Researcher: The binder covers an exposed strand, neighbouring tryptophans and nearby loops on a DUF4352 domain-containing protein from Kocuria.

The target sequence is: MAAGSDERVLTFAVKDIEVDPACTGEFAGEPEVGHFVAVDIEAETAAQPTFDEAMQGQDYQFNPFSWKFIDANGTTANSVTSDGTYSCFSEAETLPDMIGAAERVTGKLVLDIPTTEGILVYEDPISGTAWEWNIPA

The starting 77-residue minibinder is: SNYVEVRTIYLLREDDDDDDGGRILLVADKEYNVNDPDDFSGVVTVVSGRGELERYDVDSLAEYEARIEELARRYRR

Computed backbone of the complex, before any changes:
Amino acid sequence: MAAGSDERVLTFAVKDIEVDPACTGEFAGEPEVGHFVAVDIEAETAAQPTFDEAMQGQDYQFNPFSWKFIDANGTTANSVTSDGTYSCFSEAETLPDMIGAAERVTGKLVLDIPTTEGILVYEDPISGTAWEWNIPA
Amino acid sequence: SNYVEVRTIYLLREDDDDDDGGRILLVADKEYNVNDPDDFSGVVTVVSGRGELERYDVDSLAEYEARIEELARRYRR
Repeated sequence: MAAGSDERVLTFAVKDIEVDPACTGEFAGEPEVGHFVAVDIEAETAAQPTFDEAMQGQDYQFNPFSWKFIDANGTTANSVTSDGTYSCFSEAETLPDMIGAAERVTGKLVLDIPTTEGILVYEDPISGTAWEWNIPA
Repeated sequence: SNYVEVRTIYLLREDDDDDDGGRILLVADKEYNVNDPDDFSGVVTVVSGRGELERYDVDSLAEYEARIEELARRYRR
């Protein structure tokens, strides 16, 4: 008997983090900040009504601005996105902007960070709880 | 990497118009080695709009699941 199964809203898995990935997009640019980082994400959402109750009527957004990077000196980067982060991979490989109820998605989210050593931080938009990874992974 | 990192979010209590804290969520994080599932760590956190209410570090899948079950039961209306 799995407790909490009726209360489940979202599962969010980080499957891989790659620094300086080989971009495959047709018009892929170069990093503006320093280095691209590709985060492989798999996510699954509950059906209604549970999803809507938790999300207050909104879809869950995979917003790059929920991410931060803290370098080896403890300095938070001013930005983790650039124009190139949106074109590094094809549409088919890219994580969609959002996920609605009763969906499962997989794809890459690309960030642009100033150095290759530090801590990548995701601040979950619905809980506000931070989730962290060492870079390089 | 051989590690998978998973966050699961649960709705424990819906937002109530009379409560400034808003809805209560359980955030269950785990990290484990796909080649050795006993190589496991997790954190289970209960949060509201006013902040973190409870936090538990867990060292096994069994403890992770048990804590989620206990908290879901405790916060159920």

How do they meet?

Modeller: The binder's first strand pairs with that target strand through backbone hydrogen bonds. All structures and binding effects here are computational predictions, with no experimental measurements behind them.

Researcher: What about Val6Ala/Ile68Arg in the binder? Val6 grazes target Thr11, Phe12, Ala13 and Trp131, while helix residue Ile68 brushes target Ala3.

Modeller: Predicted binding is reduced. Ala6 packs against target Ala13, but Arg68 finds no lasting partner. Binder Arg7 loses hydrogen bonds to the target backbone and binder Ile9 leaves target Ile126, suggesting that either replacement, or both, unsettles the strand.

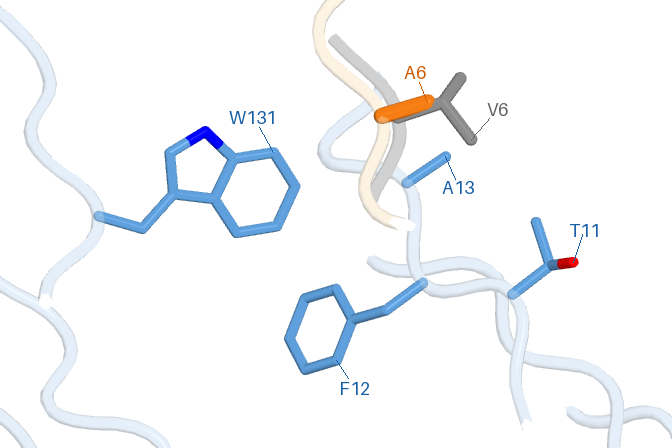
Val6Ala beside target Thr11, Phe12, Ala13 and Trp131, with the old side chain gray, the new one orange and target residues blue. In every panel, a dashed line is a polar contact in that particular model; the discussion ignores those that don't recur across predictions.

Researcher: And Ile9Phe/Tyr10Asp? Ile9 pairs with target Val9 and Leu10 and packs against Leu10 and Ile126. Tyr10 rests on target Gly4, Glu7 and Arg8.

Modeller: This variant comes out far behind in the prediction, with no reliable binding arrangement. Phenylalanine may crowd the site, or aspartate may suffer from lacking a ring and approaching target Glu7.

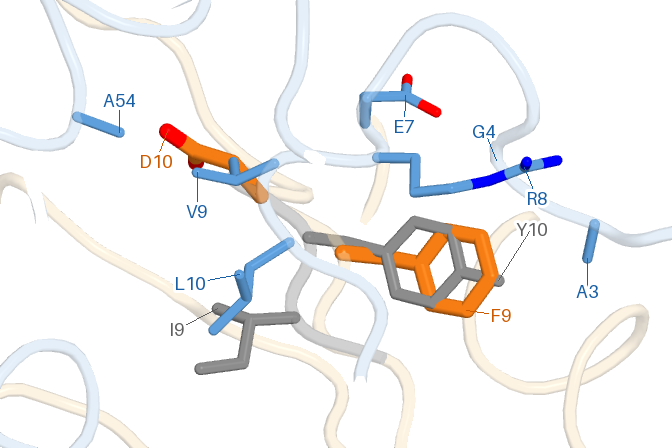
Ile9Phe/Tyr10Asp with target Gly4, Glu7, Arg8, Val9 and Leu10.

Researcher: Asp15Glu/Arg76Lys alters the loops. Asp15 skims target Gln56, and Arg76 forms a salt bridge with target Glu7.

Modeller: Predicted binding is essentially unchanged. Glu15 hydrogen-bonds to Gln56 and Lys76 keeps the bridge, so either positive side chain seems adequate. The starting sequence remains the working design.

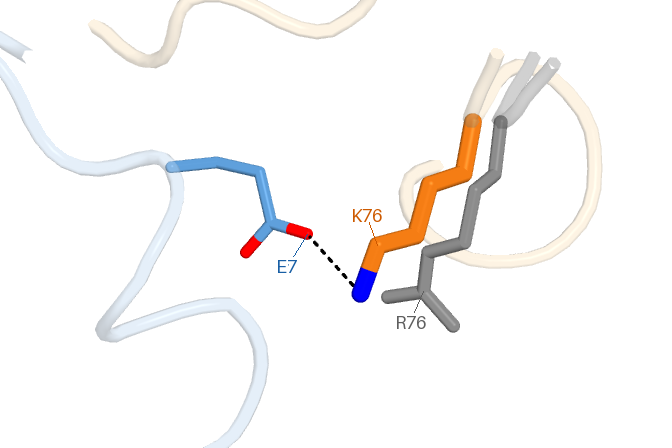
Arg76Lys with target Glu7.

Researcher: What of Glu5Leu/Ile9Val? Glu5 pairs with target Val14, lies against Trp131 and Trp133, and hydrogen-bonds to Trp133. Ile9 touches target Leu10 and Ile126.

Modeller: The variant is level by the score. Leu5 exchanges the Trp133 hydrogen bond for packing on Val14, perhaps an even trade. The smaller Val9 preserves isoleucine's contacts.

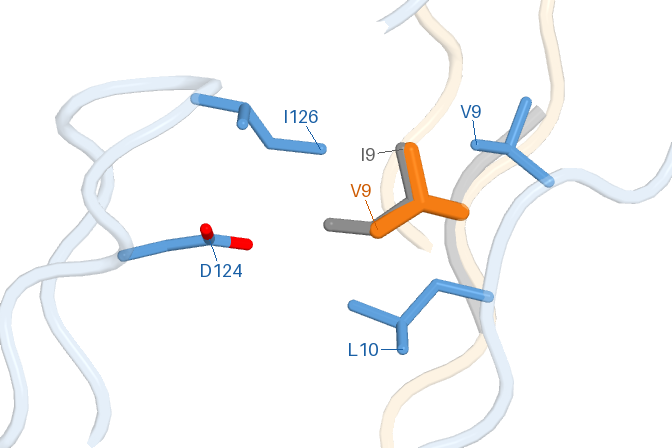
Ile9Val with target Val9, Leu10, Asp124 and Ile126.

Researcher: Suppose the pair is Glu5Leu/Glu69Leu, with Glu69 in the helix, against target Ala3?

Modeller: Predicted affinity holds steady. Leu5 again covers the tryptophans, and Leu69 shifts to target Ala2. The extra hydrophobicity brings no apparent benefit.

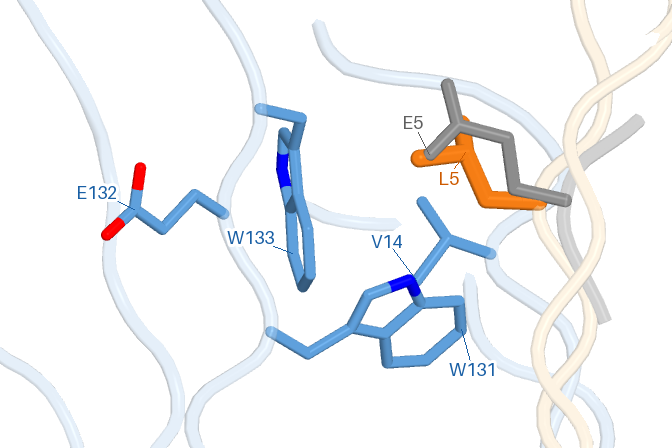
Glu5Leu with target Val14, Trp131 and Trp133.

Researcher: How does Glu14Asp fare? This loop glutamate presses against target Glu53, which shares its charge.

Modeller: It ties with the working design in silico. Asp14 loses the packing but stays near Glu53, so any repulsion probably persists.

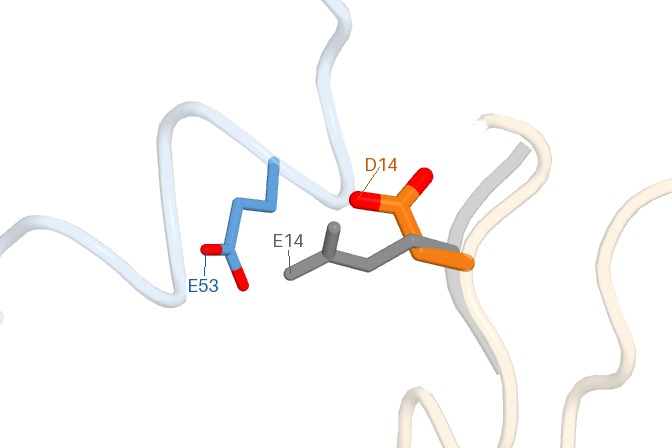
Glu14Asp with target Glu53.

Researcher: And Glu69Leu alone, replacing the side chain on target Ala3?

Modeller: Predicted binding barely moves. Leucine again settles on target Ala2, suggesting that this peripheral contact needs no charge.

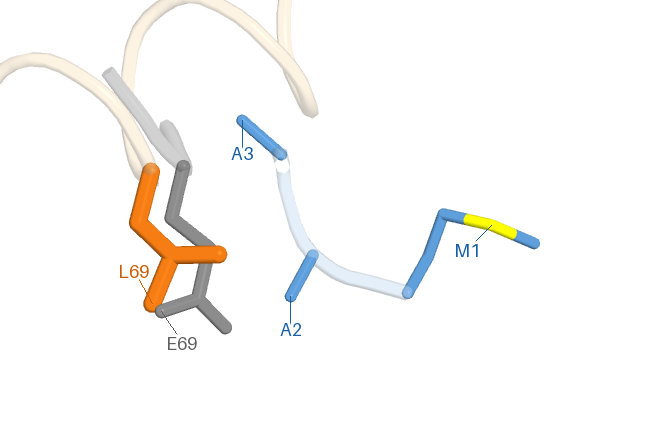
Glu69Leu with target Met1, Ala2 and Ala3.

Researcher: Consider Glu5Met/Arg23Met. Glu5 meets the target tryptophans, and Arg23 reaches from a loop to hydrogen-bond with the backbone of target Ala54 and Ile126.

Modeller: The prediction shows no real difference. Met5 packs as leucine does, while Met23 touches Ala54 without those bonds. They may be dispensable, or offset by new contacts, including a hydrogen bond from binder Thr8 to target Thr11.

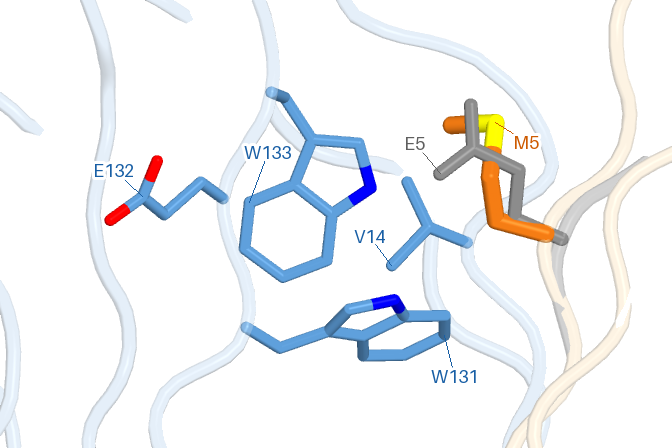
Glu5Met with target Val14, Trp131 and Trp133.

Researcher: What about Thr8Glu/Arg23Val? Thr8 leans on target Arg8, and Arg23 has those backbone bonds.

Modeller: It performs about equally in silico. Glu8 forms a salt bridge with Arg8, but Val23 only grazes target Glu53, and binder Arg76 loses its bridge to target Glu7. Gains and losses may cancel.

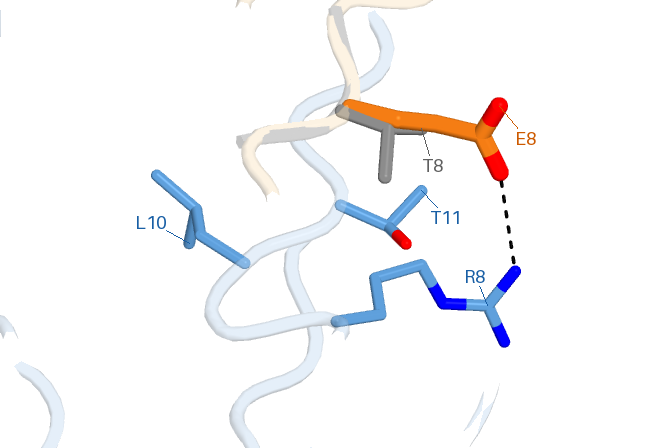
Thr8Glu with target Arg8, Leu10 and Thr11.

Researcher: What happens with Tyr10Gln, where the ring lies across target Gly4, Glu7 and Arg8?

Modeller: Predicted affinity decreases sharply, and no dependable complex emerges. Glutamine is neutral, so the likely problem is losing the broad, flat ring. That could also account for the aspartate variant.

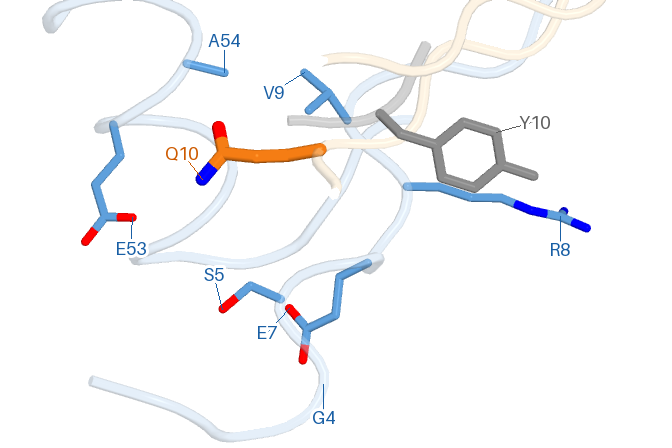
Tyr10Gln with target Gly4, Glu7, Arg8 and Val9.

Researcher: And Glu5Thr, at the glutamate that touches both target tryptophans?

Modeller: It comes out ahead in the prediction and becomes the working design. Thr5 keeps the pairing with target Val14, the packing on Trp131 and a hydrogen bond to Trp133, while binder Ser1 reaches target Ala137. Threonine favors strands and may supply that bond with less flexibility to lose.

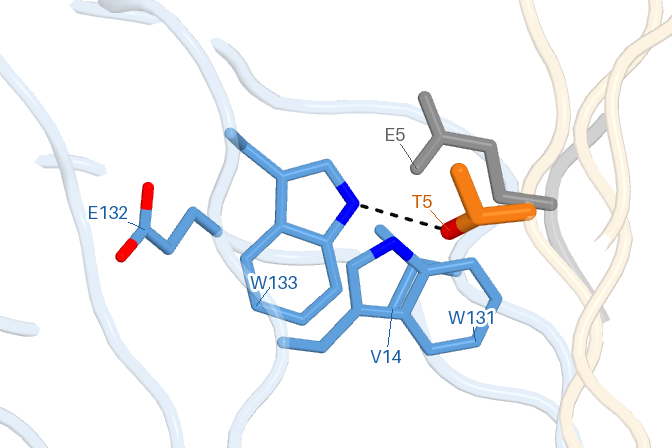
Glu5Thr with target Val14, Trp131 and Trp133.

Researcher: How about Arg23Tyr? The arginine now packs on target Ala54 as well as making its backbone bonds.

Modeller: Predicted binding stays much the same. Tyr23 makes no persistent contact, so the arginine's bonds probably contribute little.

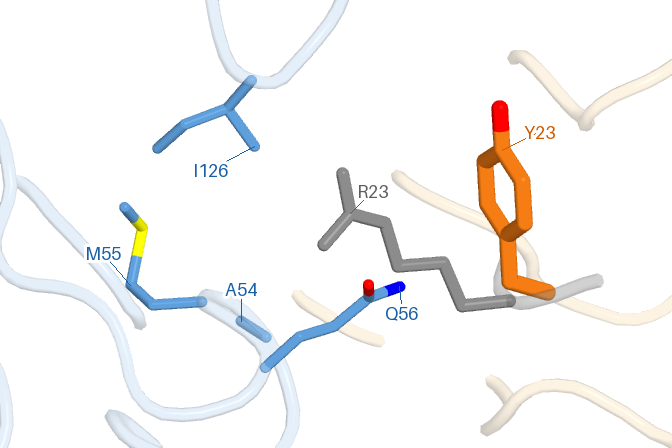
Arg23Tyr with target Ala54, Met55, Gln56 and Ile126.

Researcher: And Val4Met, where the strand rests against target Lys15?

Modeller: The two are comparable by the score. Methionine also packs on Lys15, and binder Leu25 picks up target Ile126. Either nonpolar side chain seems to suit the lysine's hydrocarbon stem.

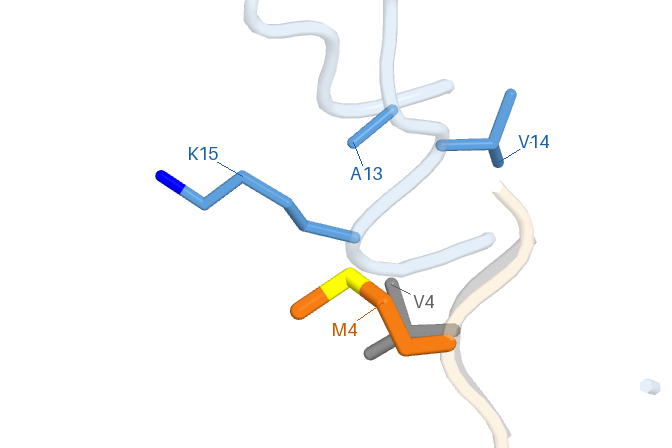
Val4Met with target Ala13, Val14 and Lys15.

Researcher: What does Leu12Val do? Leu12 only brushes target Glu7.

Modeller: It leaves predicted affinity about where it is. Valine has no stable target contact, but there is probably little to lose.

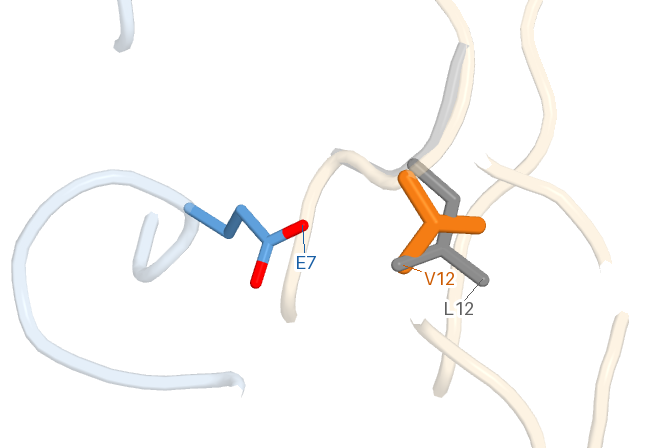
Leu12Val with target Glu7.

Researcher: Consider Thr5Ile. Threonine packs on target Trp131 and hydrogen-bonds to Trp133.

Modeller: The variant underperforms in silico, so threonine stays. Ile5 touches both tryptophans but lacks the hydrogen bond, and binder Arg7 loses its salt bridge to target Asp124. Both residues branch near the backbone, so threonine's advantage likely involves its hydroxyl or smaller size.

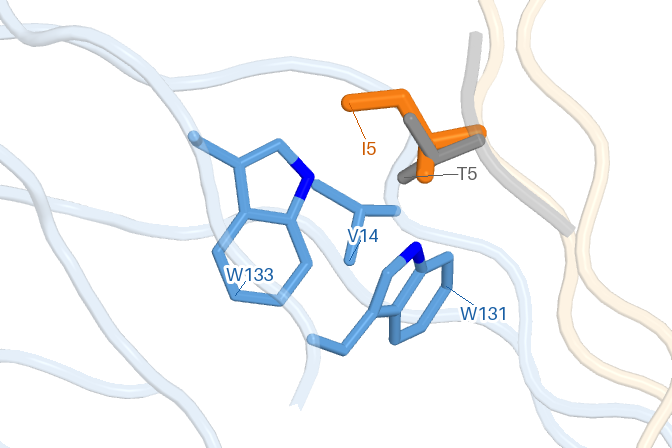
Thr5Ile with target Val14, Trp131 and Trp133.

Researcher: What about Val47Leu/Ala72Ser? Val47, in the third strand, packs on target Ser127, and Ala72, in the helix, on target Ala3.

Modeller: Predicted binding is improved, and both replacements enter the working design. Leu47 only skims target Ser127 and Thr129, and Ser72 grazes Ala3 and Gly4. Elsewhere, binder Arg7 hydrogen-bonds to target Ser127, and binder Leu12 and Leu25 pack on target Glu7 and Ile126, respectively. The benefit may be indirect, and neither replacement can be singled out.

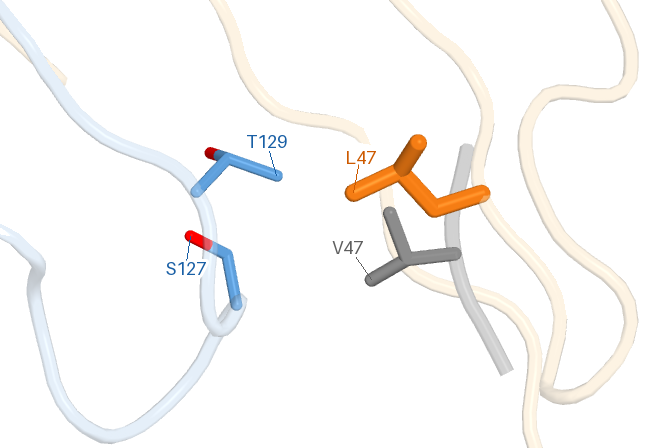
Val47Leu with target Ser127 and Thr129.

Researcher: And Tyr3Arg/Tyr10Phe? Tyr3 lightly contacts target Val14 and Lys15, while Tyr10 covers target Gly4, Glu7 and Arg8.

Modeller: Predicted binding is effectively unchanged. Arg3 remains marginal and Phe10 keeps tyrosine's packing. Taken with the glutamine result, this suggests that the ring matters and its hydroxyl is optional.

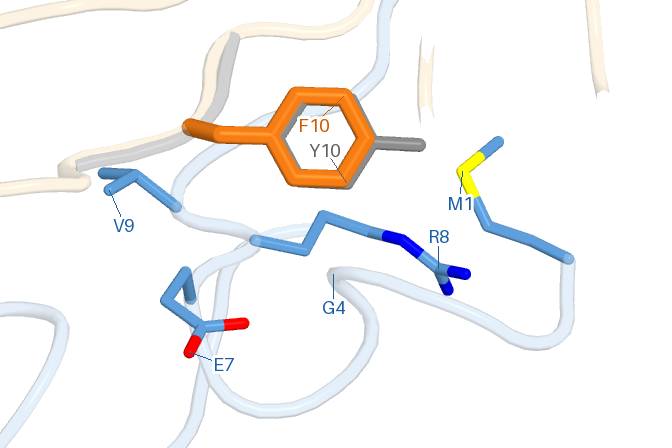
Tyr10Phe with target Gly4, Glu7 and Arg8.

Researcher: How does Arg7Val/Glu14Pro compare? Arg7 pairs with and packs on target Phe12, forms a salt bridge with Asp124, and hydrogen-bonds to Ser127 and Thr129. Glu14 now has no consistent partner.

Modeller: It is superior by the score and becomes the working design. Val7 gives up the polar side-chain contacts, keeps the pairing, and packs on target Phe12 and Trp131. Binder Val27 and Asp29 also engage Trp131, while Pro14 grazes target Glu53. Valine may suit the aromatic patch, and proline may stiffen the loop and remove a charge near Glu53, but their contributions cannot be separated.

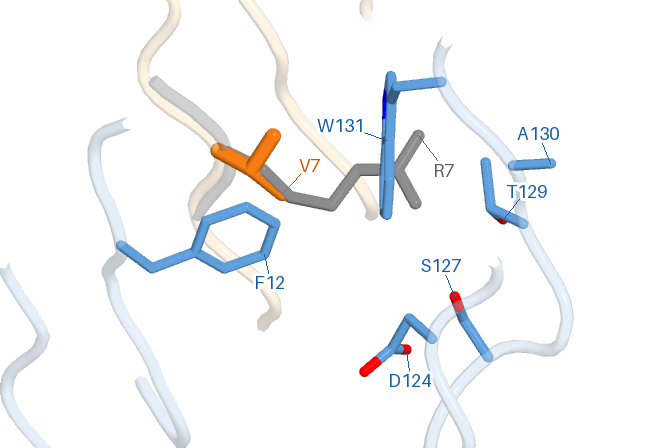
Arg7Val with target Phe12, Asp124, Ser127, Thr129 and Trp131.

Researcher: And Ile9Met? Ile9 still pairs with target Val9 and Leu10, and now packs on Asp124 and Ile126.

Modeller: The prediction puts them level, so isoleucine stays. Met9 keeps the pairing and touches target Leu10 and Ile126, while binder Leu25 loses Ile126. The site seems to accept several aliphatic shapes.

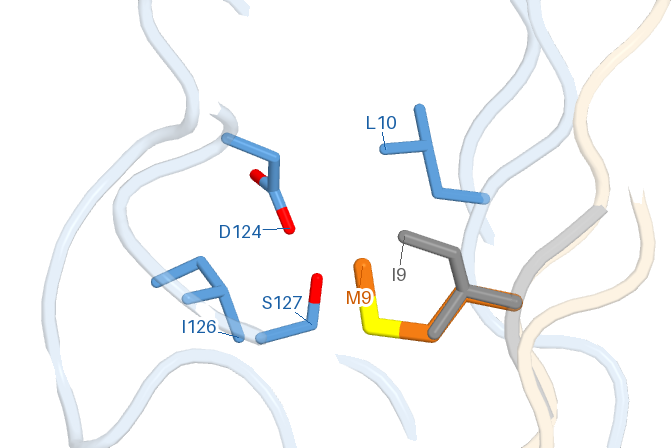
Ile9Met with target Leu10, Asp124 and Ile126.

Researcher: Which design is best overall?

Modeller: The one carrying Glu5Thr/Arg7Val/Glu14Pro/Val47Leu/Ala72Ser. It comes out far ahead of the start in the prediction, with a confidently modelled interface.

Its sequence is: SNYVTVVTIYLLRPDDDDDDGGRILLVADKEYNVNDPDDFSGVVTVLSGRGELERYDVDSLAEYEARIEELSRRYRR

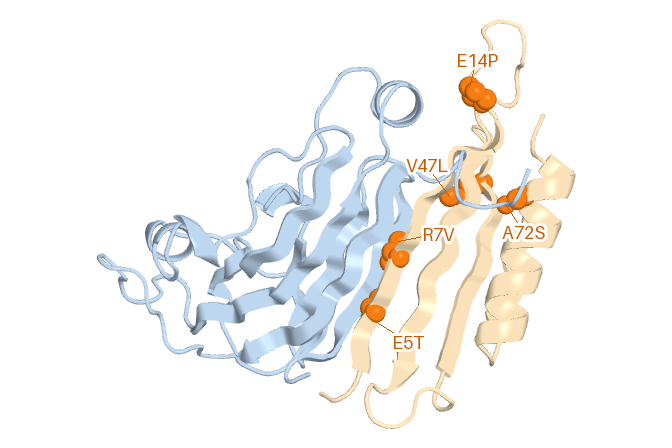
The final complex, with the target pale blue, the binder pale orange and side chains that differ from the start as orange spheres.

Researcher: What does this target want from a binder?

Modeller: The predictions favor a strand whose positions 5, 7, 9 and 11 pair with the target backbone between Glu7 and Val14. Along it, they prefer a small, polar threonine at 5 beside target Trp133, an aliphatic side chain at 9 against target Ile126, and an aromatic ring at 10 over target Gly4, Glu7 and Arg8. Binder Leu11 packs on target Glu53 and Ala54, and binder Leu25, Val27 and Asp29 extend the interface from target Ile126 to Trp131.

Valine at 7, by the target's aromatic patch, is favored together with Pro14, and Leu47 together with Ser72. Binder positions 4, 12, 23 and 69 appear tolerant, and added polar contacts do not guarantee better predicted binding. The predictions argue against isoleucine in place of Thr5, against Val6Ala/Ile68Arg and, most strongly, against losing the ring at position 10.